The target is a DUF1934 domain-containing protein from Lachnospiraceae.

Target sequence: MTKEVLVSVRGLQFVDSEVSQAASDEELDQIETICPGEYYYRNNAHYILYEENMEEVDEPVSNMIKLRDKEFCLWKKGPVNVQMVFSEGKKTMTDYFTPFGNILIAMDTREVCVTESEDCIKIHISYGLEANYQFIADCSITIEIKSLAQK

Starting nanobody, numbered sequentially along the chain: QVQLQESGGGLVQAGGSLRLSCTTSGRTDLILAVSWFRQAPGEEREFVGAINAYDGRLYYADSVKGRFTISRDNAKNTFYLQMNSLKTEDTAVYYCAAIAFKISALSLWSIYYWGQGTQVTVSS

Predicted complex (target, then binder):
């Protein structure tokens, strides 16, 4: 893996069983993000730093990914501040802060699949999302970190 | 995605009352909070008040506190702004807005969805 990388993030969302009949096309809630980023390997963990821009805010969101074994951690800082932990077979909780109170977010992680090669790391995460104990969606995420050509 | 529609605006005399409605549709299960804003001609949009959709906690701007009340009817997916003791300076276009999740890959965004606005005019 080179220090300079391309971070590709794609997600699918299934909001409930009744909606799945009306929204059978996987293009619903399908989002692709491609950003330049930086890669580091330390203490048996992969670290990826990248920034993303949001239309609704003036400042970019700084992201740090830490991947070790079957645990994927994401820290977002800036106009959005949240920590999301995906640990295979575990339900993790975090607060999502709003101006009008905090929302308790739960990620019920079913699967974290990691495929590593010399120039690419591919991660697939499957999880259930809850907000204040209410089911929101089943989510499937594919992340790809590709080395950028040197020189 | 969330859609909002305001209603209940109109002309009212100072000291009078008016109730605005904000009907929500679409992915209303993603709504975190509903807020009311107002904008007088040539002025910036001003926060009026908000309700947390999960715990019902209420927030009001100082300029309307004690005069305006926010409430909801879950069966109708509708939020209300009860405006009492109206003053001429309350004249504005009133907007409801929802802060809602937009779920993307690794991100839970909260973004504003806006209604079209309803005119409130308070005559002296």

All structures and binding outcomes described here are computed rather than measured.

The first round makes the swap L108I in CDR3, where the binder's leucine rests against target residues Met84, Ile105 and Leu129. The variant is predicted to bind better and becomes the current lead. Isoleucine keeps Met84 and Leu129 and exchanges Ile105 for the target's Tyr96. Nearby, the backbone of binder Ile103 gains a hydrogen bond to target Gln13, while binder Ser107 loses one to target Glu52. Moving the side chain's branch point may let the loop settle more favorably against these strands.

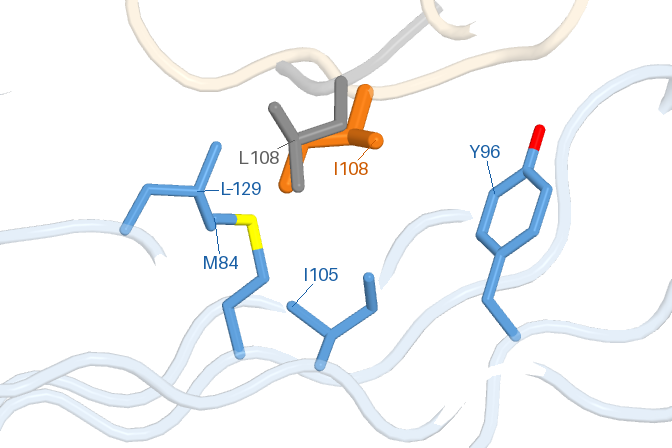
L108I beside target Met84, Tyr96, Ile105 and Leu129, with the old side chain in gray, the new one in orange and the target's residues in blue. In every panel, a dashed line is a polar contact in that particular model; some don't hold up in repeat predictions, and the text doesn't count them.

Next, A105G removes a CDR3 methyl group from a position that only grazes the target, around Val9, Gly11 and Tyr127. Predicted binding is essentially unchanged, and the lead keeps alanine. Glycine makes similarly faint contacts, while binder Leu106 and Ser107 gain hydrogen bonds and binder Phe101 loses some packing. These shifts may cancel out.

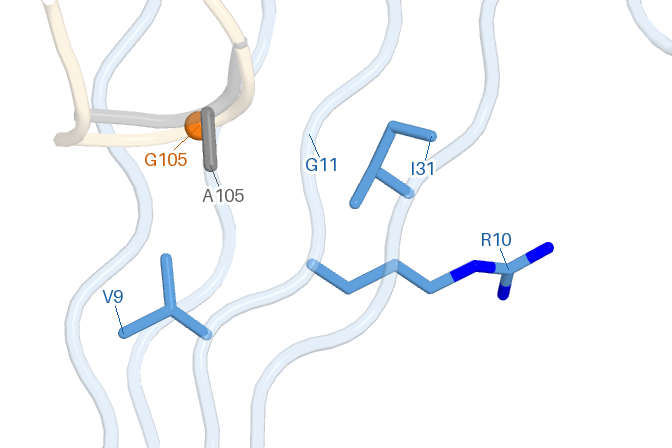
A105G with target Val9, Arg10, Gly11 and Ile31.

In CDR2, A50F enlarges an alanine that lies against the target's Phe100. The swap is predicted to destabilize the complex severely and is dropped. No reliable binding arrangement emerges, so the new contacts are unknown, but a plausible reading is that the added ring takes space Phe100 needs.

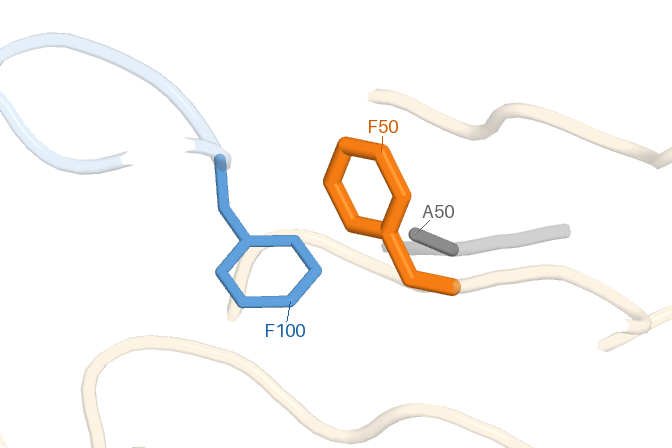
A50F with target Phe100.

The swap K102A shortens a CDR3 lysine that forms a salt bridge with target Glu56. This variant is predicted to bind far worse than the current lead. It cannot be placed on the target with confidence, which leaves the lost charge pairing as a likely but unconfirmed cause.

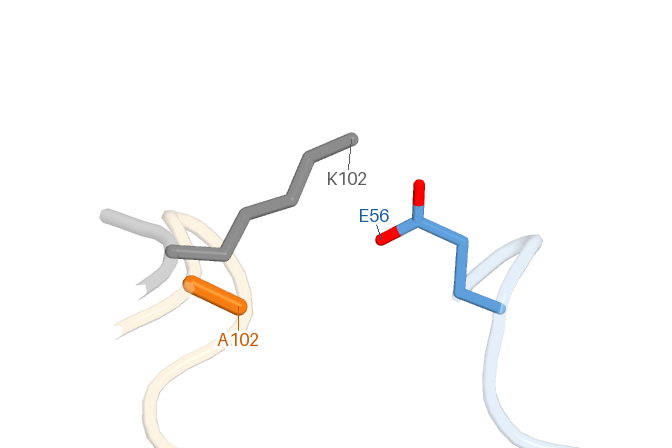
K102A laid onto the earlier design's pose, with target Glu56.

Ala33, in the binder's CDR1, also touches target Phe100, and A33F gives it an aromatic ring. Much worse binding is predicted, so alanine stays. The ring reaches both Phe100 and Ile103 of the target, but binder Asn52 loses its hydrogen bond to the Phe100 backbone. The extra bulk probably disturbs how this target loop is seated.

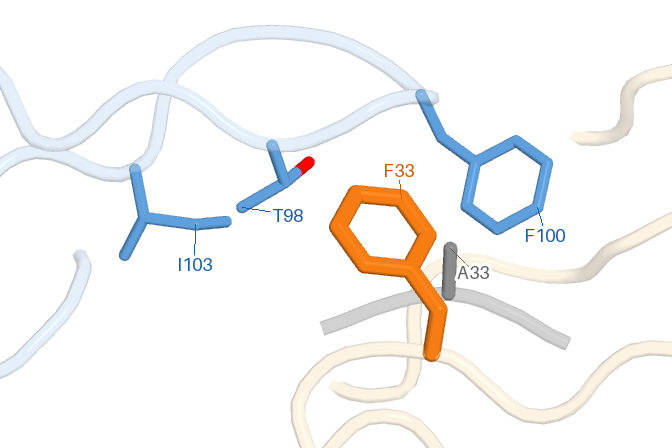
A33F with target Thr98, Phe100 and Ile103.

With K102Q, the lysine paired with target Glu56 becomes a neutral, polar residue. The change is predicted to destabilize the complex and is not kept. Glutamine finds no lasting partner, and the hydrogen bond from binder Ile103 to target Gln13 disappears. Taken with the alanine variant, this suggests that the acidic target loop favors a positive charge here.

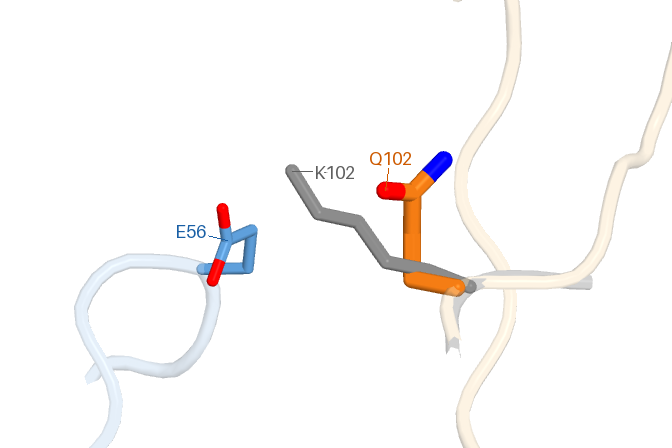
K102Q with target Glu56.

The following round, S107W, replaces a CDR3 serine that hydrogen-bonds to target Lys76. The result is predicted to bind worse than the current lead. Tryptophan bonds to target Glu52 instead and lies against Met54, Val61 and Val80, while binder Ser110 loses its side-chain hydrogen bond and packing with target Tyr96. The added surface apparently does not repay the lost polar contacts.

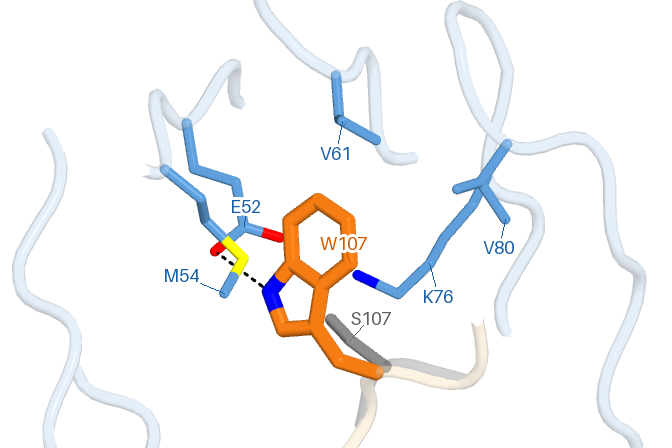
S107W with target Glu52, Met54, Val61, Lys76 and Val80.

Binder Ser110 sits against target Tyr96 and hydrogen-bonds to it through both backbone and side chain. Swapping it for methionine, S110M, is predicted to destabilize the complex, and serine is retained. Methionine preserves the backbone bond and touches target Tyr96 and Thr98, but it has no hydroxyl for the second bond. That loss, along with the loss of the binder's bond to target Gln13, probably outweighs the new packing.

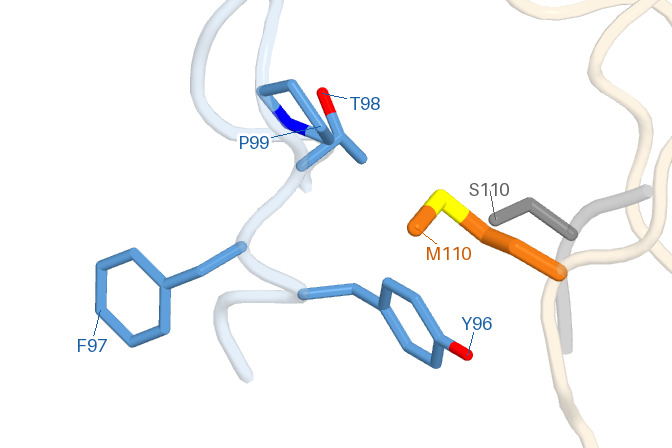
S110M with target Tyr96, Phe97, Thr98 and Pro99.

Near the start of CDR3, I99Y replaces an isoleucine whose only target contact is Phe100. The variant is predicted to bind far better and takes over as the current lead. Tyrosine extends along target Thr98, Pro99 and Phe100, and this broader cover of the loop is the likely benefit, since aromatic rings pack well against both proline and phenylalanine. Elsewhere, binder Ser107 regains its bond to target Glu52, and binder Lys102 shifts its salt bridge from target Glu56 to Glu55.

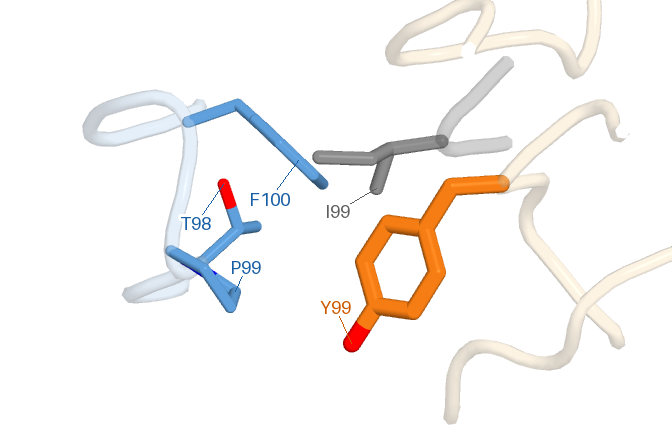
I99Y with target Thr98, Pro99 and Phe100.

Y99V then puts a small branched residue in place of the tyrosine spanning target Thr98 to Phe100. A large destabilization is predicted, so tyrosine is carried forward. Valine reaches only Phe100, as isoleucine did, which supports the idea that this position needs enough reach to cover the loop.

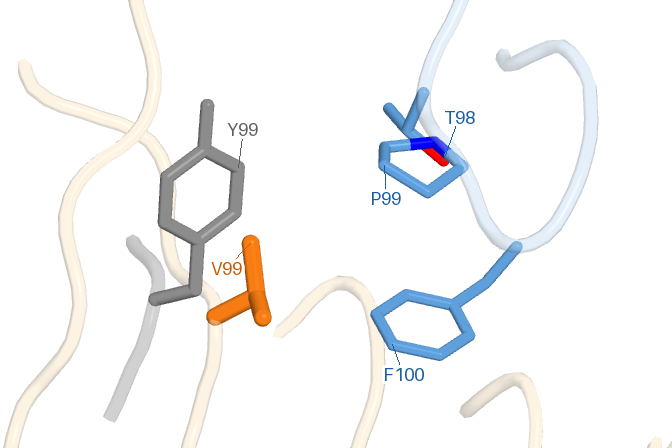
Y99V with target Thr98, Pro99 and Phe100.

In the current lead, Ser107 hydrogen-bonds to target Glu52 and Lys76, and S107G removes its side chain. This variant is predicted to bind much worse. Glycine makes neither bond and merely brushes target Lys76 and Met84. The missing hydroxyl is the simplest explanation, although a more flexible CDR3 may add to the cost.

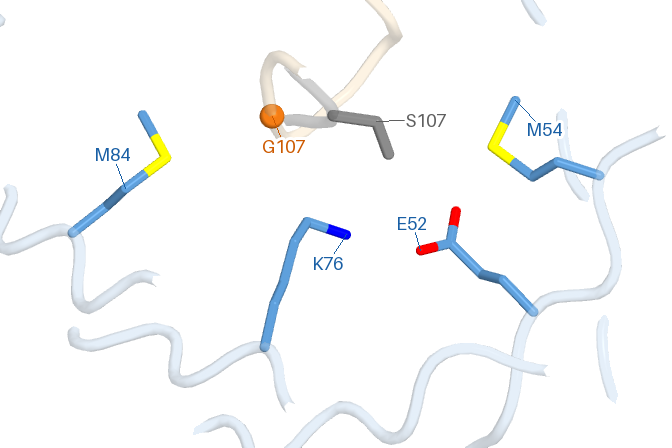
S107G with target Glu52, Met54, Lys76 and Met84.

The swap S35Y enlarges a CDR1 serine that is only just in contact with target Phe100. It is predicted to destabilize the complex greatly and is set aside. Tyrosine does pack against Phe100, yet binder Asn52 loses its hydrogen bond to that residue's backbone, as it did with A33F. Crowding of the target's ring again seems likely.

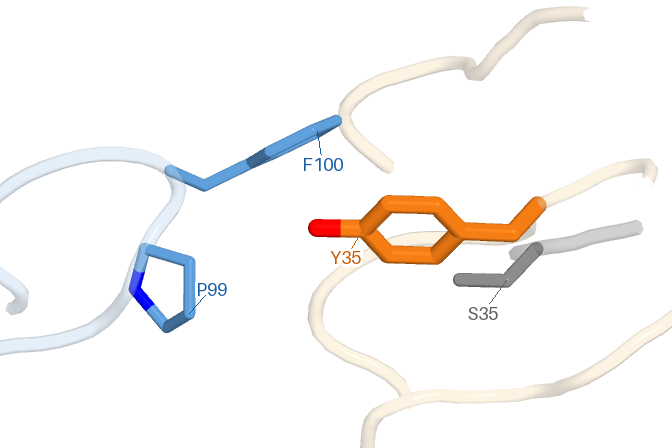
S35Y with target Pro99 and Phe100.

Also in CDR1, R27Q replaces an arginine that leans on target Val15 and hydrogen-bonds to the backbone of target Ile136. The prediction is for worse binding, and arginine remains. Glutamine holds no persistent contact with the target, perhaps because it is too short to span the same gap.

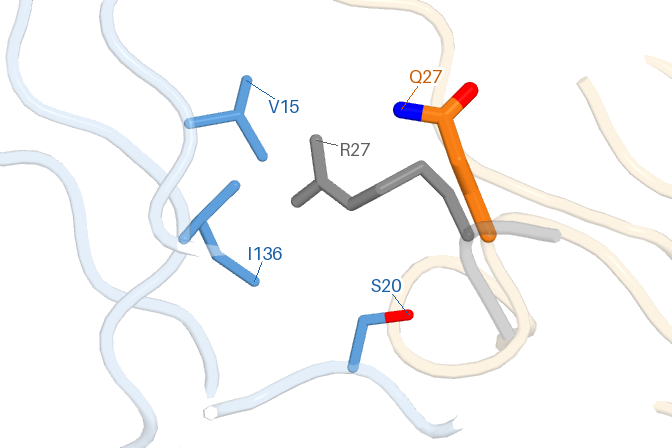
R27Q with target Val15, Ser20 and Ile136.

S107N exchanges the hydroxyl that bonds to target Glu52 and Lys76 for an amide. The variant is predicted to bind about as well as the current lead, which keeps its serine. Asparagine makes both hydrogen bonds and also touches target Met54. Set beside tryptophan and glycine, it suggests that what matters is a compact polar group able to engage both charged partners.

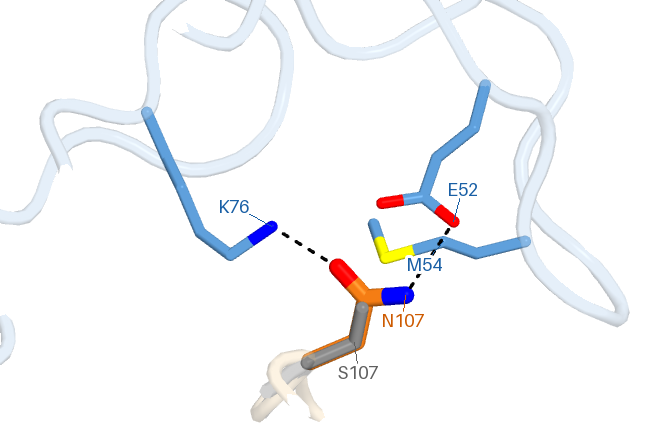
S107N with target Glu52, Met54 and Lys76.

The swap L32I reshapes a CDR1 leucine that rests on the target's Ile103. It is predicted to stabilize the complex, and the variant becomes the current lead. Isoleucine keeps that contact and adds target Thr98. Branching closer to the backbone probably fills this spot more snugly without adding volume.

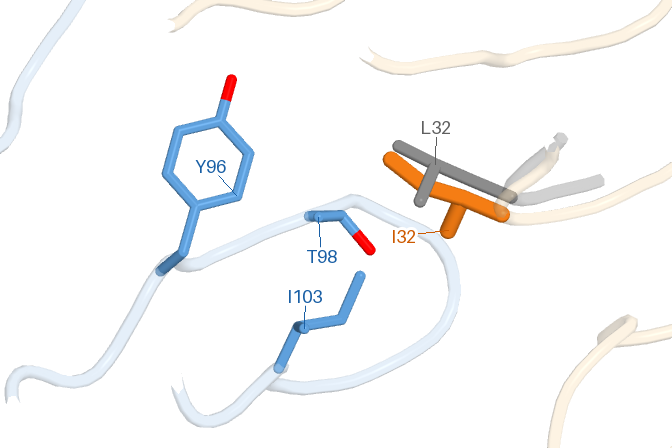
L32I with target Tyr96, Thr98 and Ile103.

In CDR2, Y59L replaces a tyrosine that both touches target Phe100 and hydrogen-bonds to its backbone. The predicted stability of the complex is about the same, and the lead stands. Leucine has no steady hold on the target, while the backbone of binder Ala105 gains a hydrogen bond to target Tyr127. The contacts do not settle whether that bond compensates or Tyr59 simply contributes little.

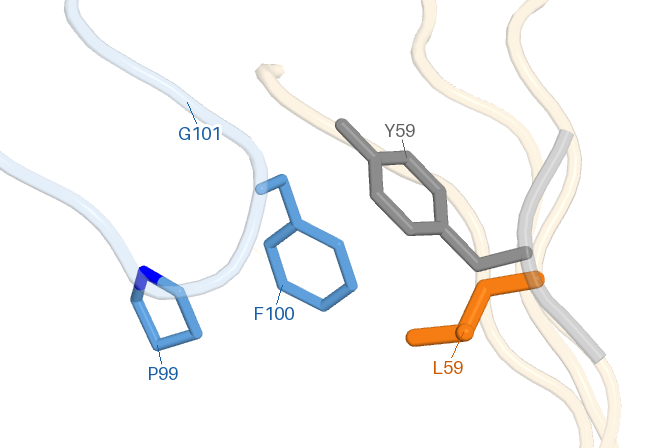
Y59L with target Pro99, Phe100 and Gly101.

The best design of the series is L32I/I99Y/L108I, which is predicted to bind far better than the starting nanobody and has a confidently modelled interface.

Final sequence: QVQLQESGGGLVQAGGSLRLSCTTSGRTDLIIAVSWFRQAPGEEREFVGAINAYDGRLYYADSVKGRFTISRDNAKNTFYLQMNSLKTEDTAVYYCAAYAFKISALSIWSIYYWGQGTQVTVSS

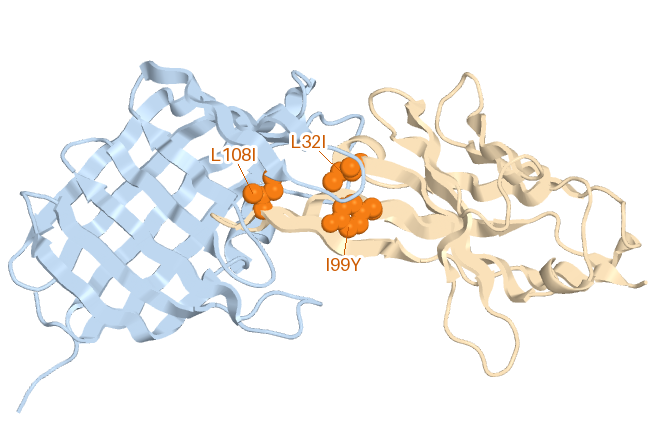
The whole final complex, with the target in pale blue, the binder in pale orange and the side chains that differ from the start as orange spheres.

The predictions favor a binder that covers the target's Thr98 to Phe100 loop without crowding it. That means tyrosine at binder position 99 and isoleucine at 32, with small residues at 33, 35 and 50 and an intact bond from Asn52 to the loop's backbone. Against the target's strands, binder Phe101, Ile103 and Leu106 supply hydrophobic packing in the model, although no swap tests them. Isoleucine is preferred to leucine at 108, possibly for its effect on loop shape, since it is not among the final design's main contacts.

The favored polar residues on the binder are arginine at 27 to reach the backbone of target Ile136, lysine at 102 for target Glu55 or Glu56, serine or asparagine at 107 for target Glu52 and Lys76, and serine at 110 for target Tyr96. Binder positions 59 and 105 tolerate the swaps tried. The predictions argue against aromatic rings at 33, 35 or 50, a small aliphatic residue at 99, a neutral residue at 102, glycine at 107, and trading the hydrogen bonds at 107 or 110 for bulk.